# Editing a minibinder against elongation factor P

The binder covered a patch of strands and loops on a Sphingomonadales protein annotated as elongation factor P. The strands offered tryptophan, proline, leucine and arginine side chains, beside a loop of glycine, aspartate and alanines. The binder, 64 residues long, met this surface with three helices and a loop.

Target sequence: MSRSALLASAALGMAATQSFPARAEMLDTMPKGQYQCALPGDAAGEAWHPVEGMNFKIINASSYKAPGGARGTYLLTGKAFVFTNGPFSNMRFERTGDNLLRKIEPDGKPGRILCARSAR

Starting binder: MEEEVRRQFESLIKKFGEETVIYMLEEIIEHSEREVPKNDPEAAERLRLYVELLKEYQERRKAA

Predicted complex (target, then binder):
Amino acid sequence: MSRSALLASAALGMAATQSFPARAEMLDTMPKGQYQCALPGDAAGEAWHPVEGMNFKIINASSYKAPGGARGTYLLTGKAFVFTNGPFSNMRFERTGDNLLRKIEPDGKPGRILCARSAR
Amino acid sequence: MEEEVRRQFESLIKKFGEETVIYMLEEIIEHSEREVPKNDPEAAERLRLYVELLKEYQERRKAA
């Protein structure tokens, strides 16, 4: 009866299944689909003000299409979303929900524009 | 007014989902409390309705 065989099997199993634990700032993806951007309004006027020309479609884990069909890339790290290529390059957002982005203004301050995934 | 406002936000929920619309309502209410003149009774009533809807949607989401 050999005890060495049991130790070797256990060690190999653990090493072979080594997975990288996600860091707090892990790479992530936005759900595929159409996103519509708008300004929330107020009680004295319209509740919802679409922002023309800011709509986009998330195509896959790293790509989007802008209005007119031009393509680009994005990166989502933790909650930080940035368009890294294409027509919206350098626009930044904070992910505030599974299907929701809040625009970050160039000064780094959160803005009022929200971009939300629609059922289409 | 109440039926129209409710219909509007239920339509938004169908389009964007309840979590998103709760966030939108929170933003609308916060902005309204800062920016809407106090002497506008129609806006005051609409703001009251928005607050009631937000509570309703938050409770509905908790129950799900």

All structures and effects on binding described here were computed, not measured. Each trial made one edit to the working design, the best sequence up to that point.

## Trial 1: E27K

Glu27, in the binder's second helix, lay against target Pro40 and formed a salt bridge with Arg102. Reversing its charge made little difference to the calculation, so the glutamate stayed. Lysine kept the Pro40 contact but put a positive charge near Arg102, suggesting that the salt bridge had contributed little overall.

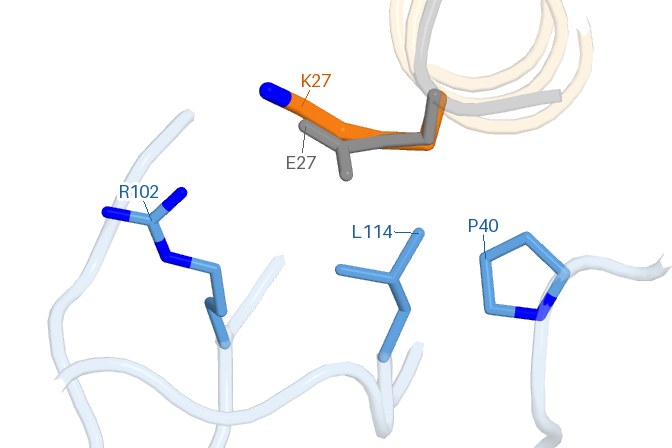
E27K beside target Pro40, Arg102 and Leu114, with the old side chain in gray, the new one in orange and target residues in blue. These views use one predicted model apiece and draw its polar contacts as dashes; a bond that most other predictions lack is treated as absent in the text.

## Trial 2: V36E

Binder Val36 sat in a loop, resting on target Asp42 and Ala44. Glutamate there was disfavored by the calculation and was dropped. It found no stable partner, probably because a flexible acid was a poor substitute for a compact nonpolar group next to an aspartate.

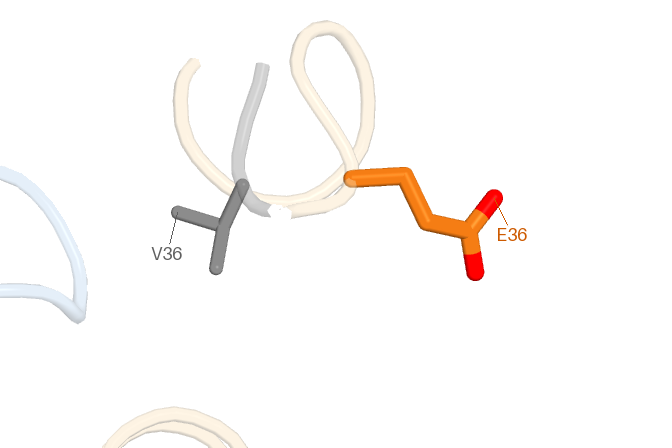
V36E, with the old binder laid onto the new pose and no target residue near enough to draw.

## Trial 3: F9E

In the first helix, binder Phe9 leaned on target Ala47. The calculation disfavored replacing it with glutamate. The new side chain only grazed Ala47, and binder Ile28 lost touch with target Pro40. The ring may have both covered the alanine and helped position the neighboring helix.

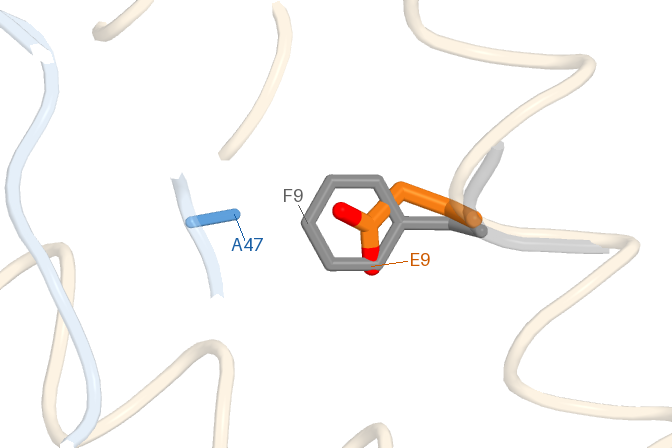
F9E next to target Ala47.

## Trial 4: K15V

Binder Lys15, also in the first helix, hydrogen-bonded to target Gln36, touched Ser118 and made a backbone-to-backbone hydrogen bond with Ala119. Valine came out about even and was not adopted. Only the backbone bond survived, so the lysine's side-chain contacts appeared dispensable.

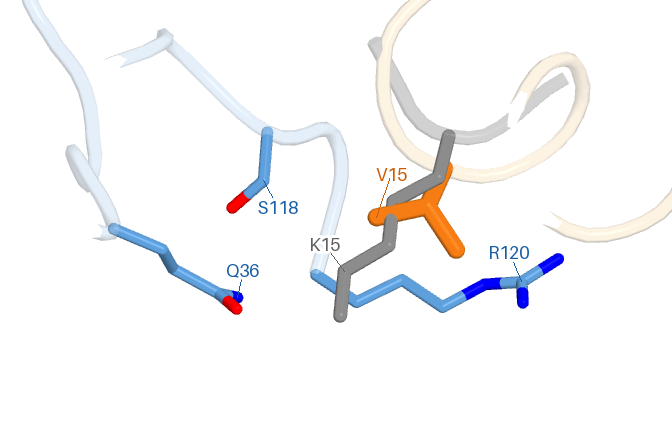
K15V with target Gln36, Ser118 and Arg120.

## Trial 5: V36Y

This edit put tyrosine in place of binder Val36, the loop residue touching target Asp42 and Ala44. It was disfavored by the calculation. Tyrosine made no lasting contact, although binder Pro37 now reached Ala44. As with glutamate, a longer side chain seemed unable to settle where valine had fitted.

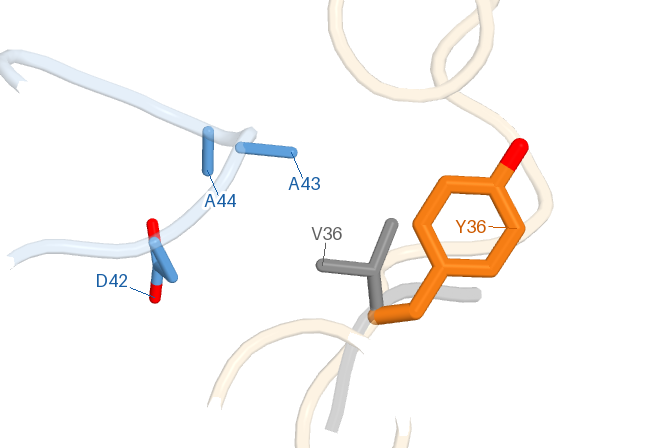
V36Y alongside target Asp42, Ala43 and Ala44.

## Trial 6: E27N

Asparagine replaced binder Glu27, the partner of target Pro40 and Arg102. The calculation was essentially indifferent, and the working design stood. Asn27 still touched Pro40, and both it and binder His31 hydrogen-bonded to target Arg112. One set of polar contacts had apparently been traded for another of similar worth.

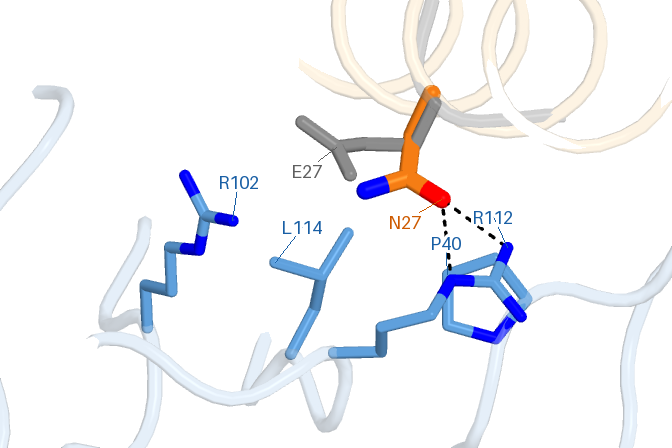
E27N among target Pro40, Arg102, Arg112 and Leu114.

## Trial 7: F16Q

From the first helix, binder Phe16 lay across target Gln36, Ala116 and Ser118. Glutamine was strongly disfavored by the calculation. Of those partners it kept only Gln36, probably because a slim polar chain could not cover the surface that the broad ring had.

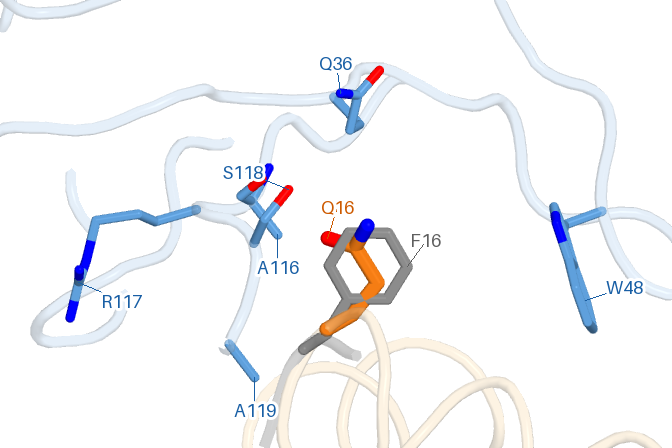
F16Q facing target Gln36, Trp48 and the stretch from Ala116 to Ala119.

## Trial 8: I28M

Binder Ile28, in the second helix, nestled against target Pro40, Gly41, Asp42 and Ala47. The calculation disfavored methionine here. It retained these contacts except for Asp42. Both residues are hydrophobic, so the likely difference was shape, with the stiffer, branched isoleucine fitting this bend in the target better.

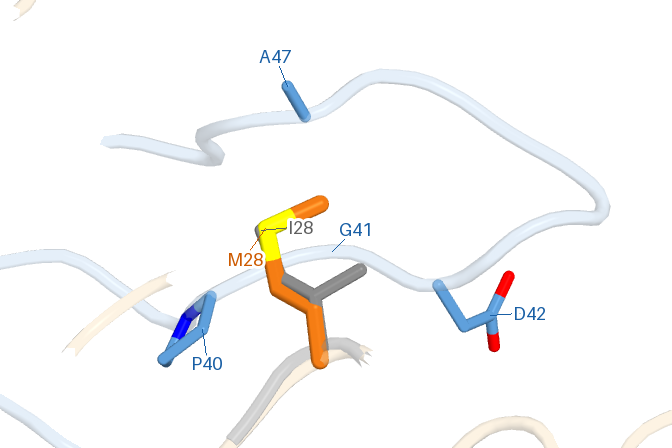
I28M against target Pro40, Gly41, Asp42 and Ala47.

## Trial 9: F16P

Proline took the place of binder Phe16 and its ring over target Gln36, Ala116 and Ser118. This edit was heavily disfavored, and the complex could not be modelled reliably. Proline removes the aromatic surface and lacks the backbone NH that a helix uses, so both packing and fold may have suffered.

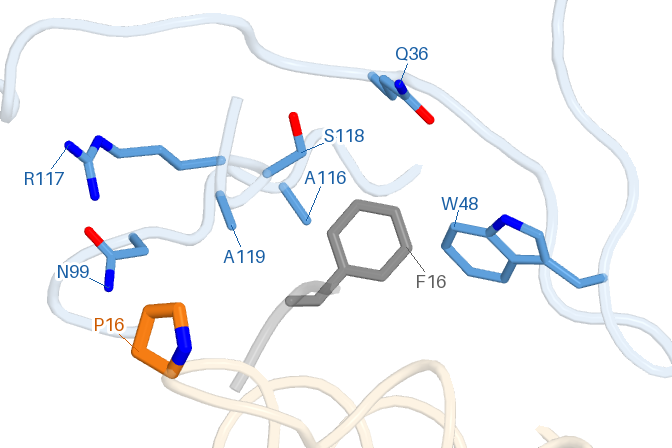
F16P laid onto the earlier design's pose, near target Gln36, Trp48, Ala116 and Ser118.

## Trial 10: F16E

Binder Phe16, which covered target Gln36, Ala116 and Ser118, was changed to glutamate. The calculation disfavored this by a wide margin. Glu16 merely brushed Gln36 and the stretch from Ala116 to Ala119. Taken together, the substitutions here pointed to a need for broad nonpolar coverage, and phenylalanine stayed.

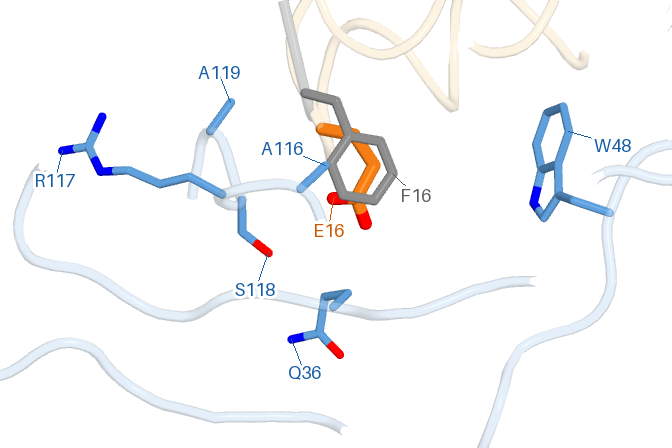
F16E with target Gln36, Trp48 and Ala116 through Ala119.

## Trial 11: R46W

Arg46, in the binder's third helix, touched target Ala43 and hydrogen-bonded to its backbone. Tryptophan was disfavored by the calculation. It preserved the touch but not the bond, and binder Val36 came away from target Asp42 and Ala44. Binder Gln8 and Tyr50 gained hydrogen bonds to the target backbone, but these apparently did not make up for the loosened grip on the loop.

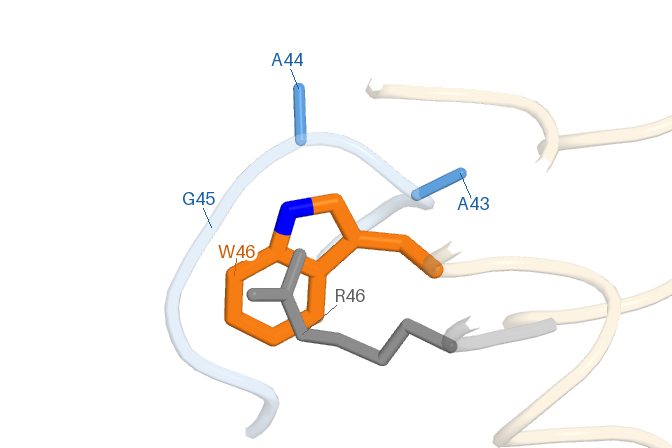
R46W beside target Ala43, Ala44 and Gly45.

## Trial 12: I28S

Serine was substituted for binder Ile28, which had rested on target Pro40, Gly41, Asp42 and Ala47. The calculation again disfavored the change. Ser28 hydrogen-bonded to the Gly41 backbone, and binder Tyr50 picked up contacts with Asp42, but the isoleucine's packing was gone. A well-fitted nonpolar shape seemed to matter more than added hydrogen bonds.

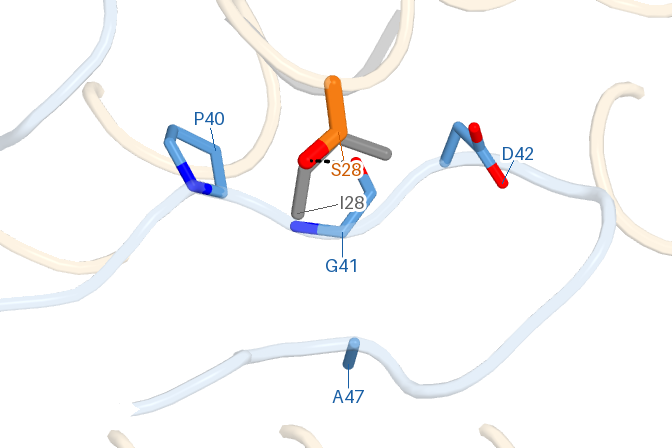
I28S near target Pro40, Gly41, Asp42 and Ala47.

## Trial 13: Y50E

Binder Tyr50 reached from the third helix to target Ala43. With glutamate in its place, the prediction hardly moved, and the edit was set aside. Glu50 only skimmed Ala43, while binder Gln8 gained a contact with target Ala47. The tyrosine's contact was probably peripheral.

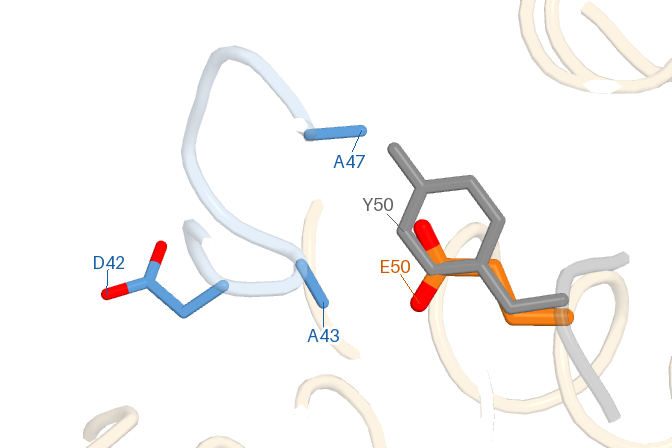
Y50E with target Asp42, Ala43 and Ala47.

## Trial 14: S32K

In the second helix, binder Ser32 hydrogen-bonded to the backbone of target Ala43. Lysine was sharply disfavored by the calculation. It touched Ala43 without making that bond, while binder Glu27 lost target Pro40 and binder Ile28 lost target Asp42. The long side chain may have wedged the helix away from the loop.

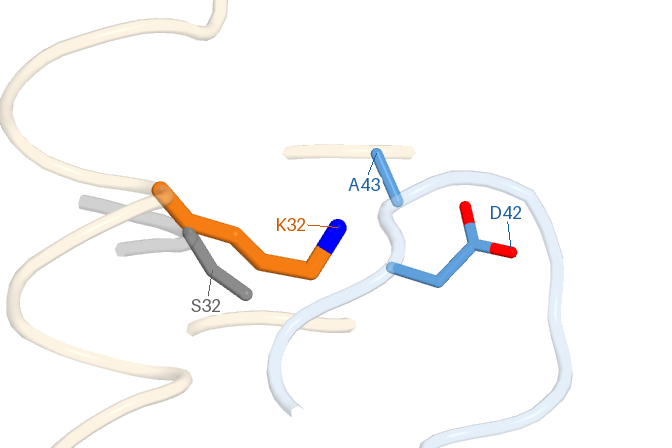
S32K next to target Asp42 and Ala43.

## Trial 15: E27M

Binder Glu27, with its contact to target Pro40 and salt bridge to Arg102, became methionine. The calculation favored this edit, and it entered the working design. Met27 packed against Pro40, Arg102, Arg112 and Leu114, and binder Tyr23 now lay against Arg102 too.

Arginine has a hydrocarbon stem beneath its charged tip, so these target residues could together form a largely nonpolar cradle. That would explain why glutamate, lysine and asparagine had fared alike while methionine did better.

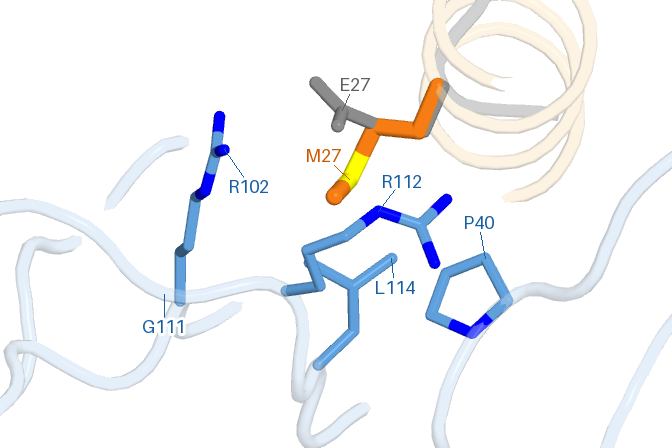
E27M amid target Pro40, Arg102, Gly111, Arg112 and Leu114.

## Trial 16: S32E

With Met27 in place, glutamate replaced binder Ser32, which had bonded to the backbone of target Ala43. The result was strongly disfavored by the calculation. Glu32 still made a hydrogen bond to that backbone, but it pressed against the like-charged Asp42, which lost its contacts with binder Ile28 and His31. Since long side chains of either charge had fared badly, crowding was the likeliest shared cause, perhaps worsened here by repulsion.

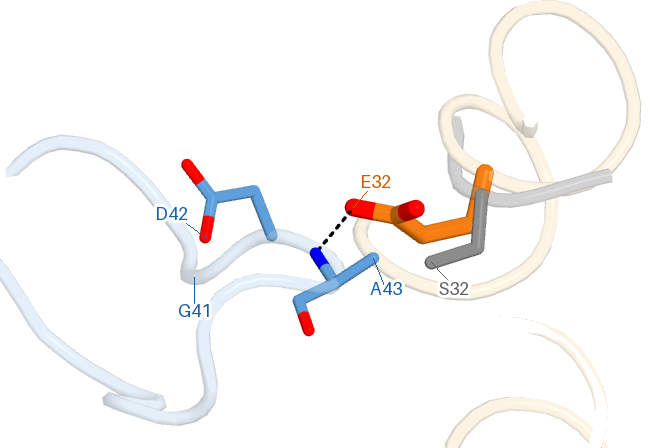
S32E beside target Gly41, Asp42 and Ala43.

## Trial 17: L12F

Binder Leu12, in the first helix, rested on target Trp48. Phenylalanine was favored by the calculation and joined Met27 in the working design. Its partner was still Trp48, so the contacts alone did not explain the gain. A larger, flatter ring may simply have covered the tryptophan more fully.

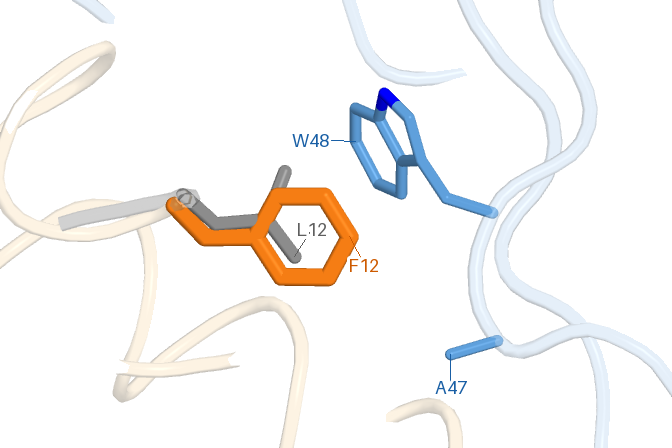
L12F with target Ala47 and Trp48.

## Trial 18: T20V

Thr20, in the binder's second helix, made only glancing contact with target Asn99, Leu100 and Ala116. Valine was neither favored nor disfavored to any clear degree, so threonine remained. Val20 did pack against Leu100 and Ala116, but swapping a hydroxyl for a methyl group perhaps added too little surface to matter.

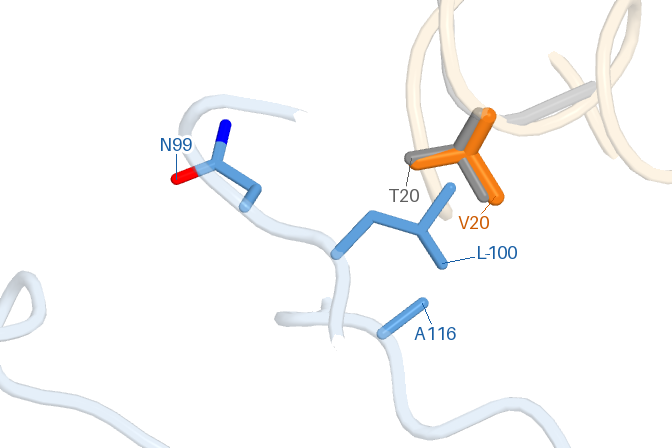
T20V near target Asn99, Leu100 and Ala116.

## What this target wants from a binder

The best design overall carried L12F + E27M. The calculation favored it greatly over the starting binder and modelled its interface with confidence.

Final binder: MEEEVRRQFESFIKKFGEETVIYMLEMIIEHSEREVPKNDPEAAERLRLYVELLKEYQERRKAA

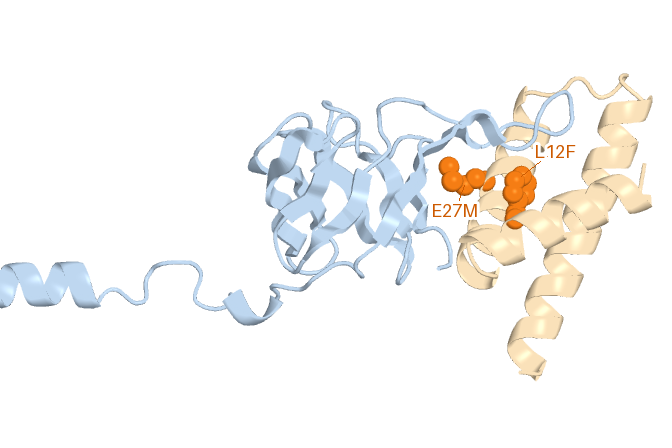
The final complex, with the target in pale blue, the binder in pale orange and the changed side chains as orange spheres.

Over the target's strands, the predictions favor broad nonpolar side chains. The binder's first helix did best with phenylalanine at position 12 against Trp48, at position 16 across Gln36, Trp48, Ala116 and Ser118, and at position 9 on the nearby loop's Ala47. In the second helix, methionine at position 27 was preferred to a salt bridge among target Pro40, Arg102, Arg112 and Leu114. Binder Tyr23 and Met24 also lined this face, but were not tested.

Around the target's loop from Gly41 to Ala47, the predictions favor a close fit: branched isoleucine at binder position 28, small serine at 32, compact valine at 36 and a hydrogen-bonding arginine at 46. Binder positions 15, 20 and 50 tolerated the substitutions tried.

The predictions argue most strongly against polar residues or proline at binder position 16 and long charged side chains at 32. They also discourage an acid at 9, longer residues at 36 and giving up the packing at 28 for a hydrogen bond.